# Tuning a nanobody against FliL, swap by swap

The target is the flagellar protein FliL from Alteriqipengyuania halimionae.

Target sequence: MAAYLMGGDHAGSDTDGEHGDTSGEGTDVALVAVEPLLVNLRTNDGQARFLKLRILLAAESPDDVETIETKLPLIIDRYQPFLRELRPEDLAGSAAVYRLKEELILRAADAVGKGVVADVLIQDLIQQ

Starting nanobody, numbered sequentially rather than by an antibody scheme: EVQLVESGGGLVQAGGSLRLSCVASGIDISSHAMAWYRQPPGNERDWVATIYRRATAYADSVKGRFTVSRDNAKNTLYLQMNSLEPEDTATYYCWDNTSVIWGQGTLVTVSS

Modelled complex:
């Protein structure tokens, strides 16, 4: 999706060979599905709590999809230190979602360079 | 006040079709990443489809049957649901991923 539909991508994305032929530079994003991330939340009470995080990475253009897919392990590695420090209370409300999105965008940029990942779309943010 | 209001839900027989609408007011969603979710009775809310600009993505369970689209002139997000199955029974929610706002939901019941 797809930018539209991204062939050969992960579950949750359409496989479609339609490439926007934008003369010169395209402004369309392309969506890259990421396998769900399961992380332990930091707790003060000793109870095990887990976060299931499912996201889509929005590439600045279809041309950036290969870079993101190739470096996806690095992107996920950059997310882990941040995710492991999250506490259940850090995930309450829409303000938490904003802060999470902002941090994940910054860490993706650290991994793949500025101007490659346009956005991080939170699909699932579930405490278990 | 910013609102997302879903409509178009109802009772439909298996194999049938429905089109859901989500009208946004108080914000312009034309540049936003918008999504549909559904919550089957007694279950978690599951992602269904996302649209961001012209890009779309779908959950495997709905690929080929559901189509997400938008009409920017009407500030409206759509979900066309074809070949409906009883497993598609759920409350369907509109989600603005960019502004982090949920709609109220519209119930879809698919009978066999």
């Amino acid at each position: 999706m797809a930018a539209y539909l991204m062939g050969g991508d992960h579950a949750g994305s359409d496989t479609d060979g339609e490439h926007g032929d934008t003369s010169g530079e395209g402004t369309d994003v392309a969506l890259v599905a990421v396998e769900p991330l399961l992380v332990n939340l930091r707790t003060n009470d000793g109870q095990a709590r887990f976060l299931k995080l499912r996201i889509l990475l929005a590439a600045e253009s279809p041309d950036d999809v290969e870079t993101i897919e190739t470096k996806l392990p690095l992107i996920i590695d950059r997310y882990q230190p941040f995710l492991r420090e999250l506490r259940p209370e850090d995930l309450a409300g829409s303000a938490a979602v904003y802060r999470l999105k902002e941090e994940l965008i910054l860490r993706a940029a650290d991994a793949v360079g500025k101007g490659v990942v346009a956005d991080v779309l939170i699909q699932d943010l579930i405490q278990q | 006040e910013v609102q997302l209001v879903e409509s178009g839900g109802g009772l439909v027989q298996a194999g049938g079709s429905l089109r859901l609408s989500c009208v946004a007011s108080g914000i312009d969603i034309s540049s936003h990443a918008m999504a549909w979710y559904r919550q089957p009775p007694g279950n978690e809310r599951d992602w269904v489809a996302t649209i961001y600009r012209r890009a779309t993505a779908y959950a495997d369970s709905v690929k080929g049957r559901f189509t997400v689209s938008r009409d920017n002139a009407k500030n409206t997000l759509y979900l066309q649901m074809n070949s409906l199955e009883p497993e598609d029974t759920a409350t369907y929610y509109c989600w603005d991923n960019t502004s982090v706002i949920w709609g109220q939901g519209t119930l879809v019941t698919v009978s066999s």

Every structure and change in binding described here is computed, not measured.

## Candidate 1: T56I and N97T

The binder's T56, in CDR2, grazes target L31. Its N97, in CDR3, rests on target L121 and hydrogen-bonds to K101 and the I122 backbone. The T56I/N97T variant is predicted to bind less avidly than the starting design, which remains the running best.

I56 stays peripheral, while T97 touches target I122 without either hydrogen bond. The binder shifts, and its V100 leaves target Y98. Threonine may lack the reach of asparagine's amide, though neither swap is tested alone.

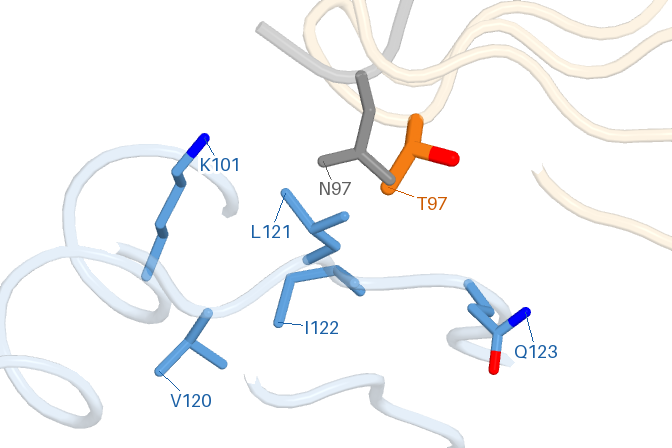
N97T, with the old side chain gray, the new one orange, and target residues including K101, L121 and I122 blue. These views use one predicted model apiece and draw its polar contacts as dashes; the text goes by what most predictions agree on, which may be fewer bonds.

## Candidate 2: A33L, R53I and S99D

In CDR1, A33 sits against target L121. R53 in CDR2 touches target V29, and the backbone of S99 in CDR3 hydrogen-bonds to target Y98. With all three changed, the predicted outcome for binding is an improvement, and this becomes the running best.

L33 spans target D119 and L121, while I53 and D99 make no steady contact. The binder resettles, shedding some hydrogen bonds but bringing its W47 and T50 onto L121. Fuller burial of that leucine plausibly helps, although no single swap can take the credit.

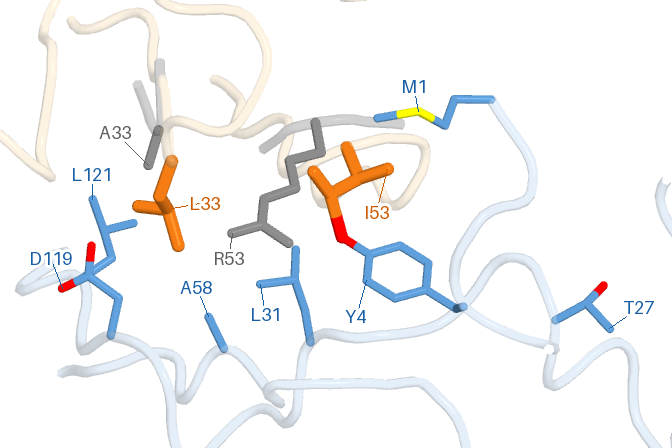
A33L and R53I, with target residues including L31, D119 and L121.

## Candidate 3: V100N

V100, in CDR3, lies against target Y98. Swapped into the running best, V100N severely impairs predicted binding and is dropped.

No reliable binding arrangement emerges, so there are no new contacts to interpret. A polar amide is probably a poor substitute for valine against an aromatic ring.

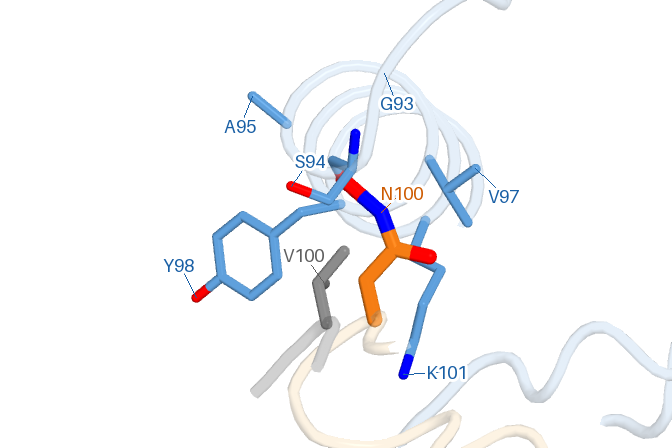
V100N, with target residues including S94, V97 and Y98.

## Candidate 4: T98F

The binder's T98, also in CDR3, hydrogen-bonds to target D119. When it comes to T98F, modelled binding gets much worse, so threonine stays.

The variant cannot be placed on FliL with confidence. Phenylalanine removes a hydroxyl and puts a bulky ring beside a charged patch, and either could be the problem.

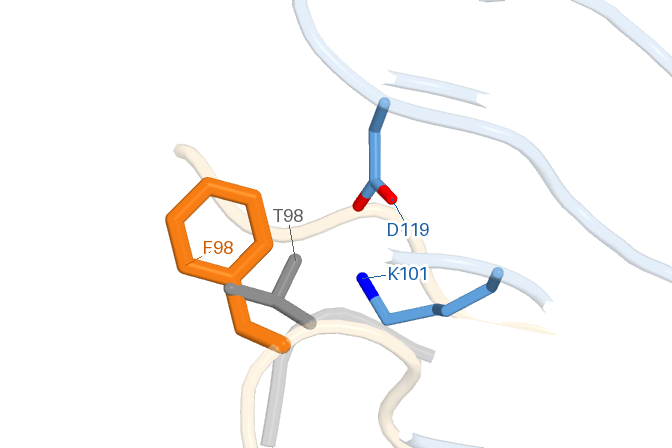
T98F laid onto the earlier pose, with target K101 and D119.

## Candidate 5: T50S and A55E

In CDR2, T50 contacts target L56 and L121, and A55 nestles against target V29, A30 and L31. With T50S and A55E in place, predicted binding is weaker than for the running best, and neither is kept.

In a shifted pose, E55 gains hydrogen bonds to the target backbone at A30 and L31, but S50 only brushes the two leucines. Losing threonine's methyl group may cost more than those bonds return, or glutamate may bring its own penalty.

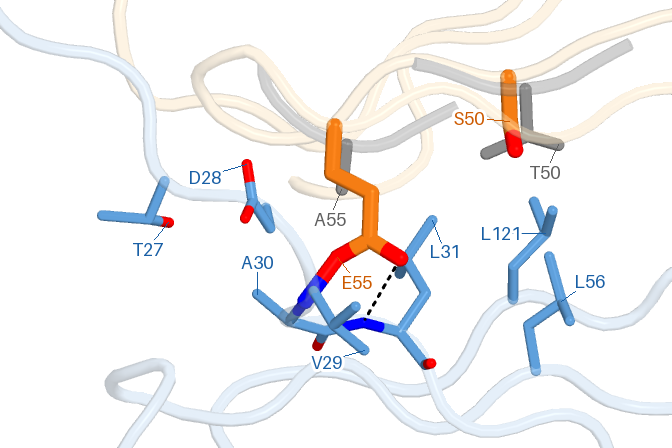
A55E and T50S, with target residues including A30, L31, L56 and L121.

## Candidate 6: L33E, Y52V and V100T

L33 covers target D119 and L121, and V100 meets target Y98. Y52, in CDR2, lies across target A30, L31 and A58 and hydrogen-bonds to the A59 backbone. The triple variant is expected to bind far less avidly than the running best and is discarded.

It has no dependable pose. Each swap is suspect: glutamate could repel D119, valine gives up a broad ring, and threonine makes a hydrophobic contact more polar.

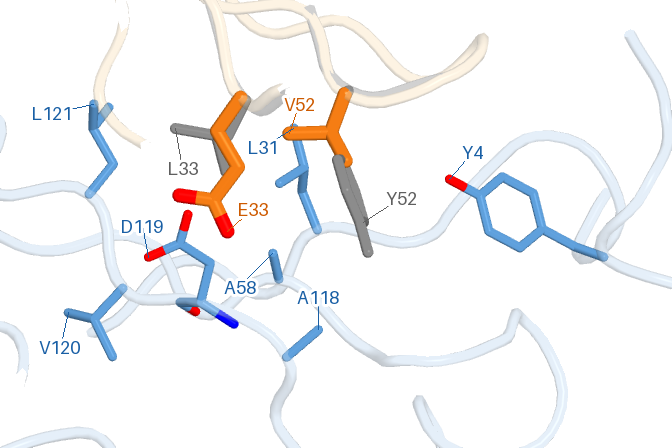
Y52V and L33E laid onto the earlier pose, with target L31, A58, D119 and L121.

## Candidate 7: I53R, A57Y and N97D

In CDR2, I53 has no stable partner and A57 skims target L31 and L56. N97 now hydrogen-bonds to target D119 and the V120 backbone while touching L121. These three changes bring a steep decline in computed binding, and none carries forward.

The binder moves, with R53 bonding to the target's E60 backbone and Y57 covering target L31, A33 and L56. D97 contacts target K101 but also sits close to the negative D119, and binder T50 loses L121. Charge repulsion may outweigh the added contacts.

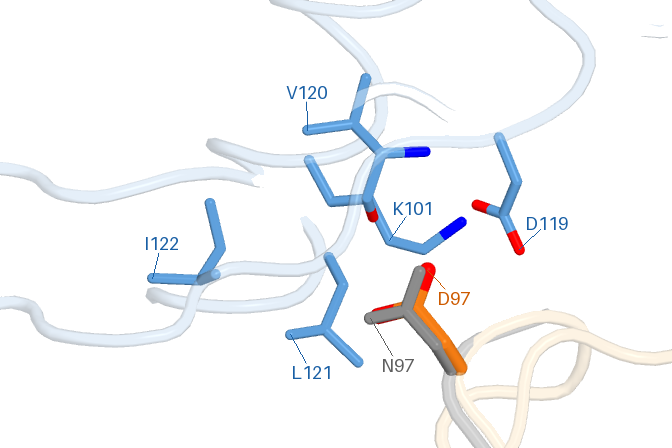
N97D, with the old binder laid onto the new pose near target K101, D119 and L121.

## Candidate 8: A55S

The binder's A55 sits against target V29, A30 and L31, where a loop runs into a strand. Introduced on its own, A55S boosts predicted binding and joins the running best.

S55 keeps the L31 contact and hydrogen-bonds to the A30 backbone. Serine probably suits this spot because it satisfies a backbone polar group without glutamate's bulk or charge.

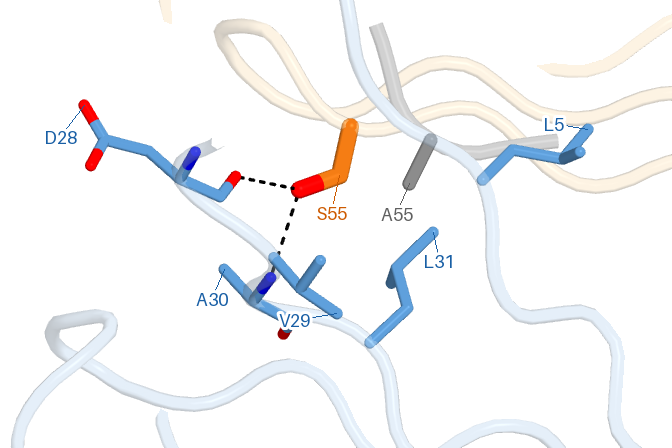
A55S, with target residues including V29, A30 and L31.

## Candidate 9: Y52F, R54K and S55N

Y52 and S55 hydrogen-bond to the target backbone at A59 and A30 respectively, while their CDR2 neighbor R54 grazes target D28. With these swaps, predicted binding gets much worse, and the running best stands.

F52 keeps hydrophobic contacts in the altered pose but loses the A59 bond. K54 only skims target G24, E25 and T27, N55 bonds to the V29 backbone instead, and binder T50 leaves target L56. Even conservative swaps may upset the hydrogen bonds that align this loop.

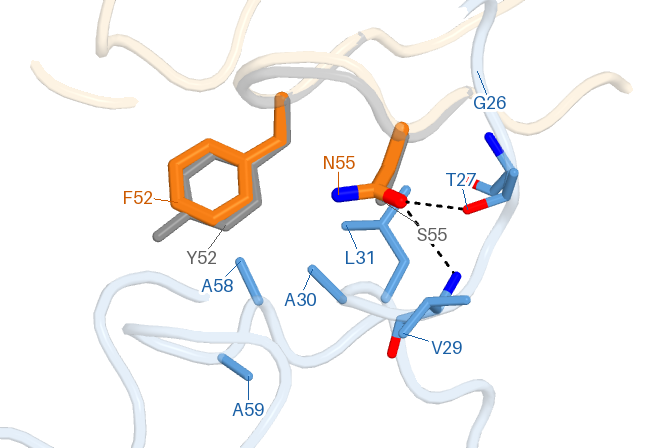
Y52F and S55N, with the old binder laid onto the new pose near target V29, A30 and A59.

## Candidate 10: T98N and V100N

Binder T98 now lightly touches target K101 and D119, and V100 still leans on target Y98. With asparagine at both positions, modelled binding is far weaker, and the pair is rejected.

No trustworthy pose results. V100N was already very damaging alone, so this says little about T98N.

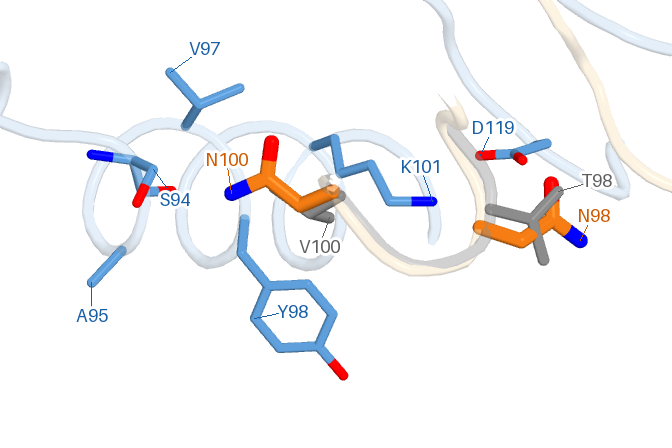
V100N and T98N laid onto the earlier pose, with target Y98, K101 and D119.

## Candidate 11: T56S and N97H

T56 brushes target L31. N97 rests on target L121 and hydrogen-bonds to D119, to the V120 backbone and, through its own backbone, to K101. The T56S/N97H variant is predicted to bind much less avidly and is set aside.

Its placement is uncertain, but histidine's ring may not fit asparagine's bonding network. Every replacement of N97 has accompanied a decline, though always alongside other swaps.

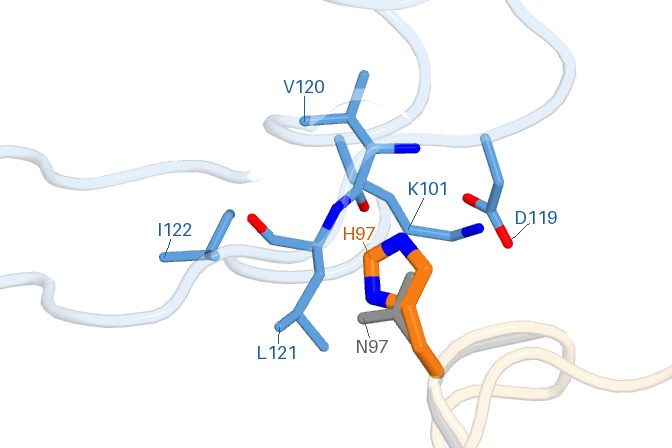
N97H laid onto the earlier pose, with target K101, D119, V120 and L121.

## Candidate 12: D28T and A57K

The binder's own D28, in CDR1, has no lasting target contact, and A57 just reaches target L31 and L56. Both are changed, and the predicted outcome is essentially no change in binding. Neither is adopted here.

T28 remains unengaged, while K57 lies against both leucines. The binder shifts and its W47 and T50 lose target L121, so gains and losses may cancel.

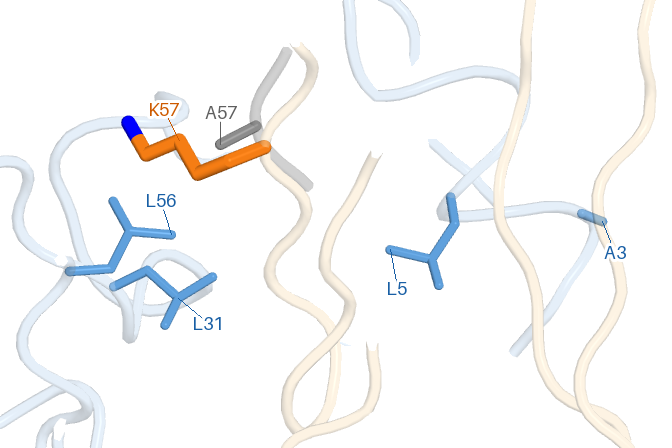
A57K, with target A3, L5, L31 and L56.

## Candidate 13: I53L and A57K

Binder I53 lacks a steady partner, and A57 again barely reaches target L31 and L56. Swapped in together, I53L and A57K strengthen predicted binding, giving a new running best.

L53 brushes target A30 and E60, and K57 meets both leucines, presumably through its hydrocarbon stem. As the pose adjusts, W47 loses target L121, but this time T50 holds on. That might explain the difference from the previous candidate, though neither swap is isolated.

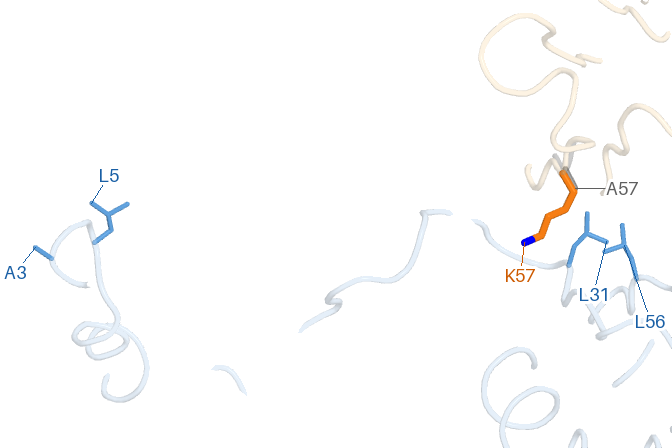
A57K, shown among target A3, L5, L31 and L56.

## Candidate 14: L33R

Binder L33 rests against target D119 and L121. As for L33R, computed binding gets far worse, so leucine stays.

A salt bridge to D119 might look tempting, but no convincing complex forms. The site probably needs compact hydrophobic packing, consistent with the earlier loss involving L33E.

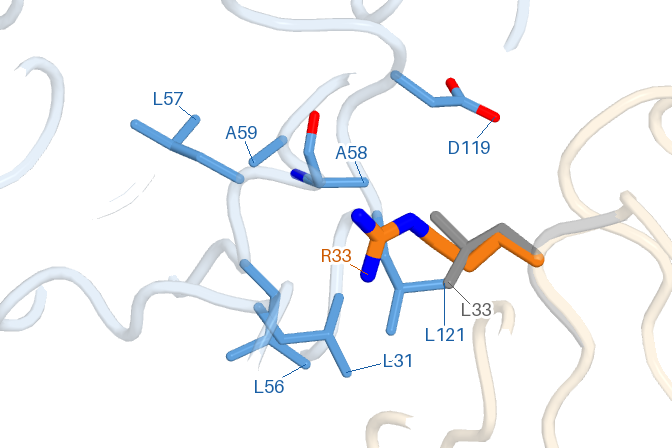
L33R laid onto the earlier pose, with target L56, A58, D119 and L121.

## Candidate 15: Y58M

The binder's Y58, in CDR2, makes no consistent contact with FliL. With Y58M in place, predicted binding is about the same, and tyrosine is retained.

The pose shifts, but M58 finds no partner either, suggesting that this side chain contributes little.

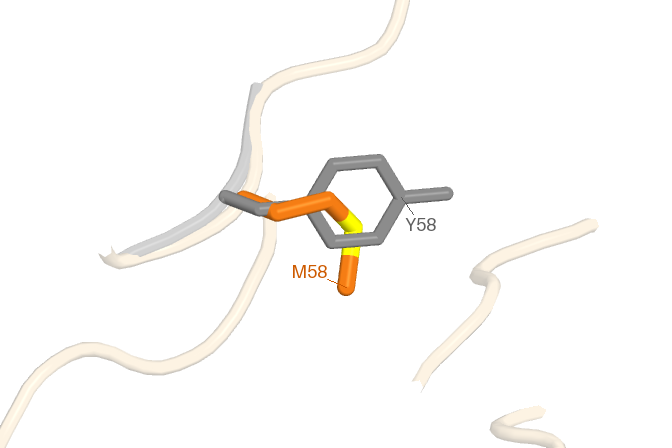
Y58M, with the old binder laid onto the new pose and no target residue close enough to draw.

## Candidate 16: D99N

D99, in CDR3, has no regular target partner. The D99N variant is expected to bind about as well as the running best, which stays unchanged.

N99 is equally unengaged despite some movement of the binder, so the charge here seems unimportant.

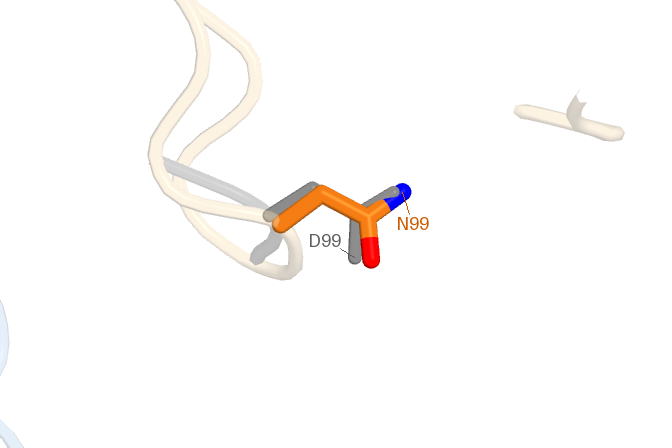
D99N, with no target residue near enough to show.

## What FliL wants from a binder

The overall best is candidate 13, carrying A33L, R53L (by way of isoleucine), A55S, A57K and S99D. Its modelled interface is confident, and its predicted binding is far better than the starting design's.

Final sequence: EVQLVESGGGLVQAGGSLRLSCVASGIDISSHLMAWYRQPPGNERDWVATIYLRSTKYADSVKGRFTVSRDNAKNTLYLQMNSLEPEDTATYYCWDNTDVIWGQGTLVTVSS

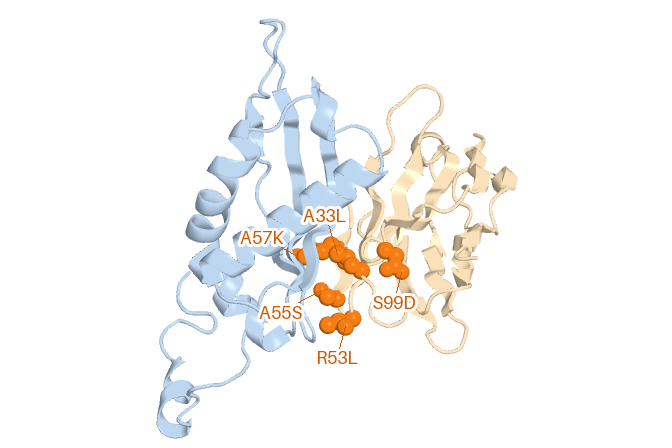
The final complex, with the target pale blue, the binder pale orange, and side chains that differ from the start as orange spheres.

The predictions favor covering the target's strand leucines with nonpolar surface: binder L33 and T50 on L121, T50 and K57 on L56, and Y52 and K57 on L31. On the helical side, they favor hydrophobic V100 against target Y98, accompanied by binder W95 on V97.

Around this packing, they favor well-placed polar groups. Y52 and a small S55 bond to the target backbone, while neutral N97 and T98 engage target D119. The final model also has a salt bridge from R54 to target D28, with framework Y37 bonding to the target's I122 backbone and W47 resting on Q123.

The predictions argue against charge at binder position 33, a bulky ring at 98 and a polar amide at 100. Combined swaps also suggest leaving T50, Y52 and N97 alone, and especially keeping an acid away from target D119. Binder positions 28, 58 and 99 appear tolerant of the swaps tried.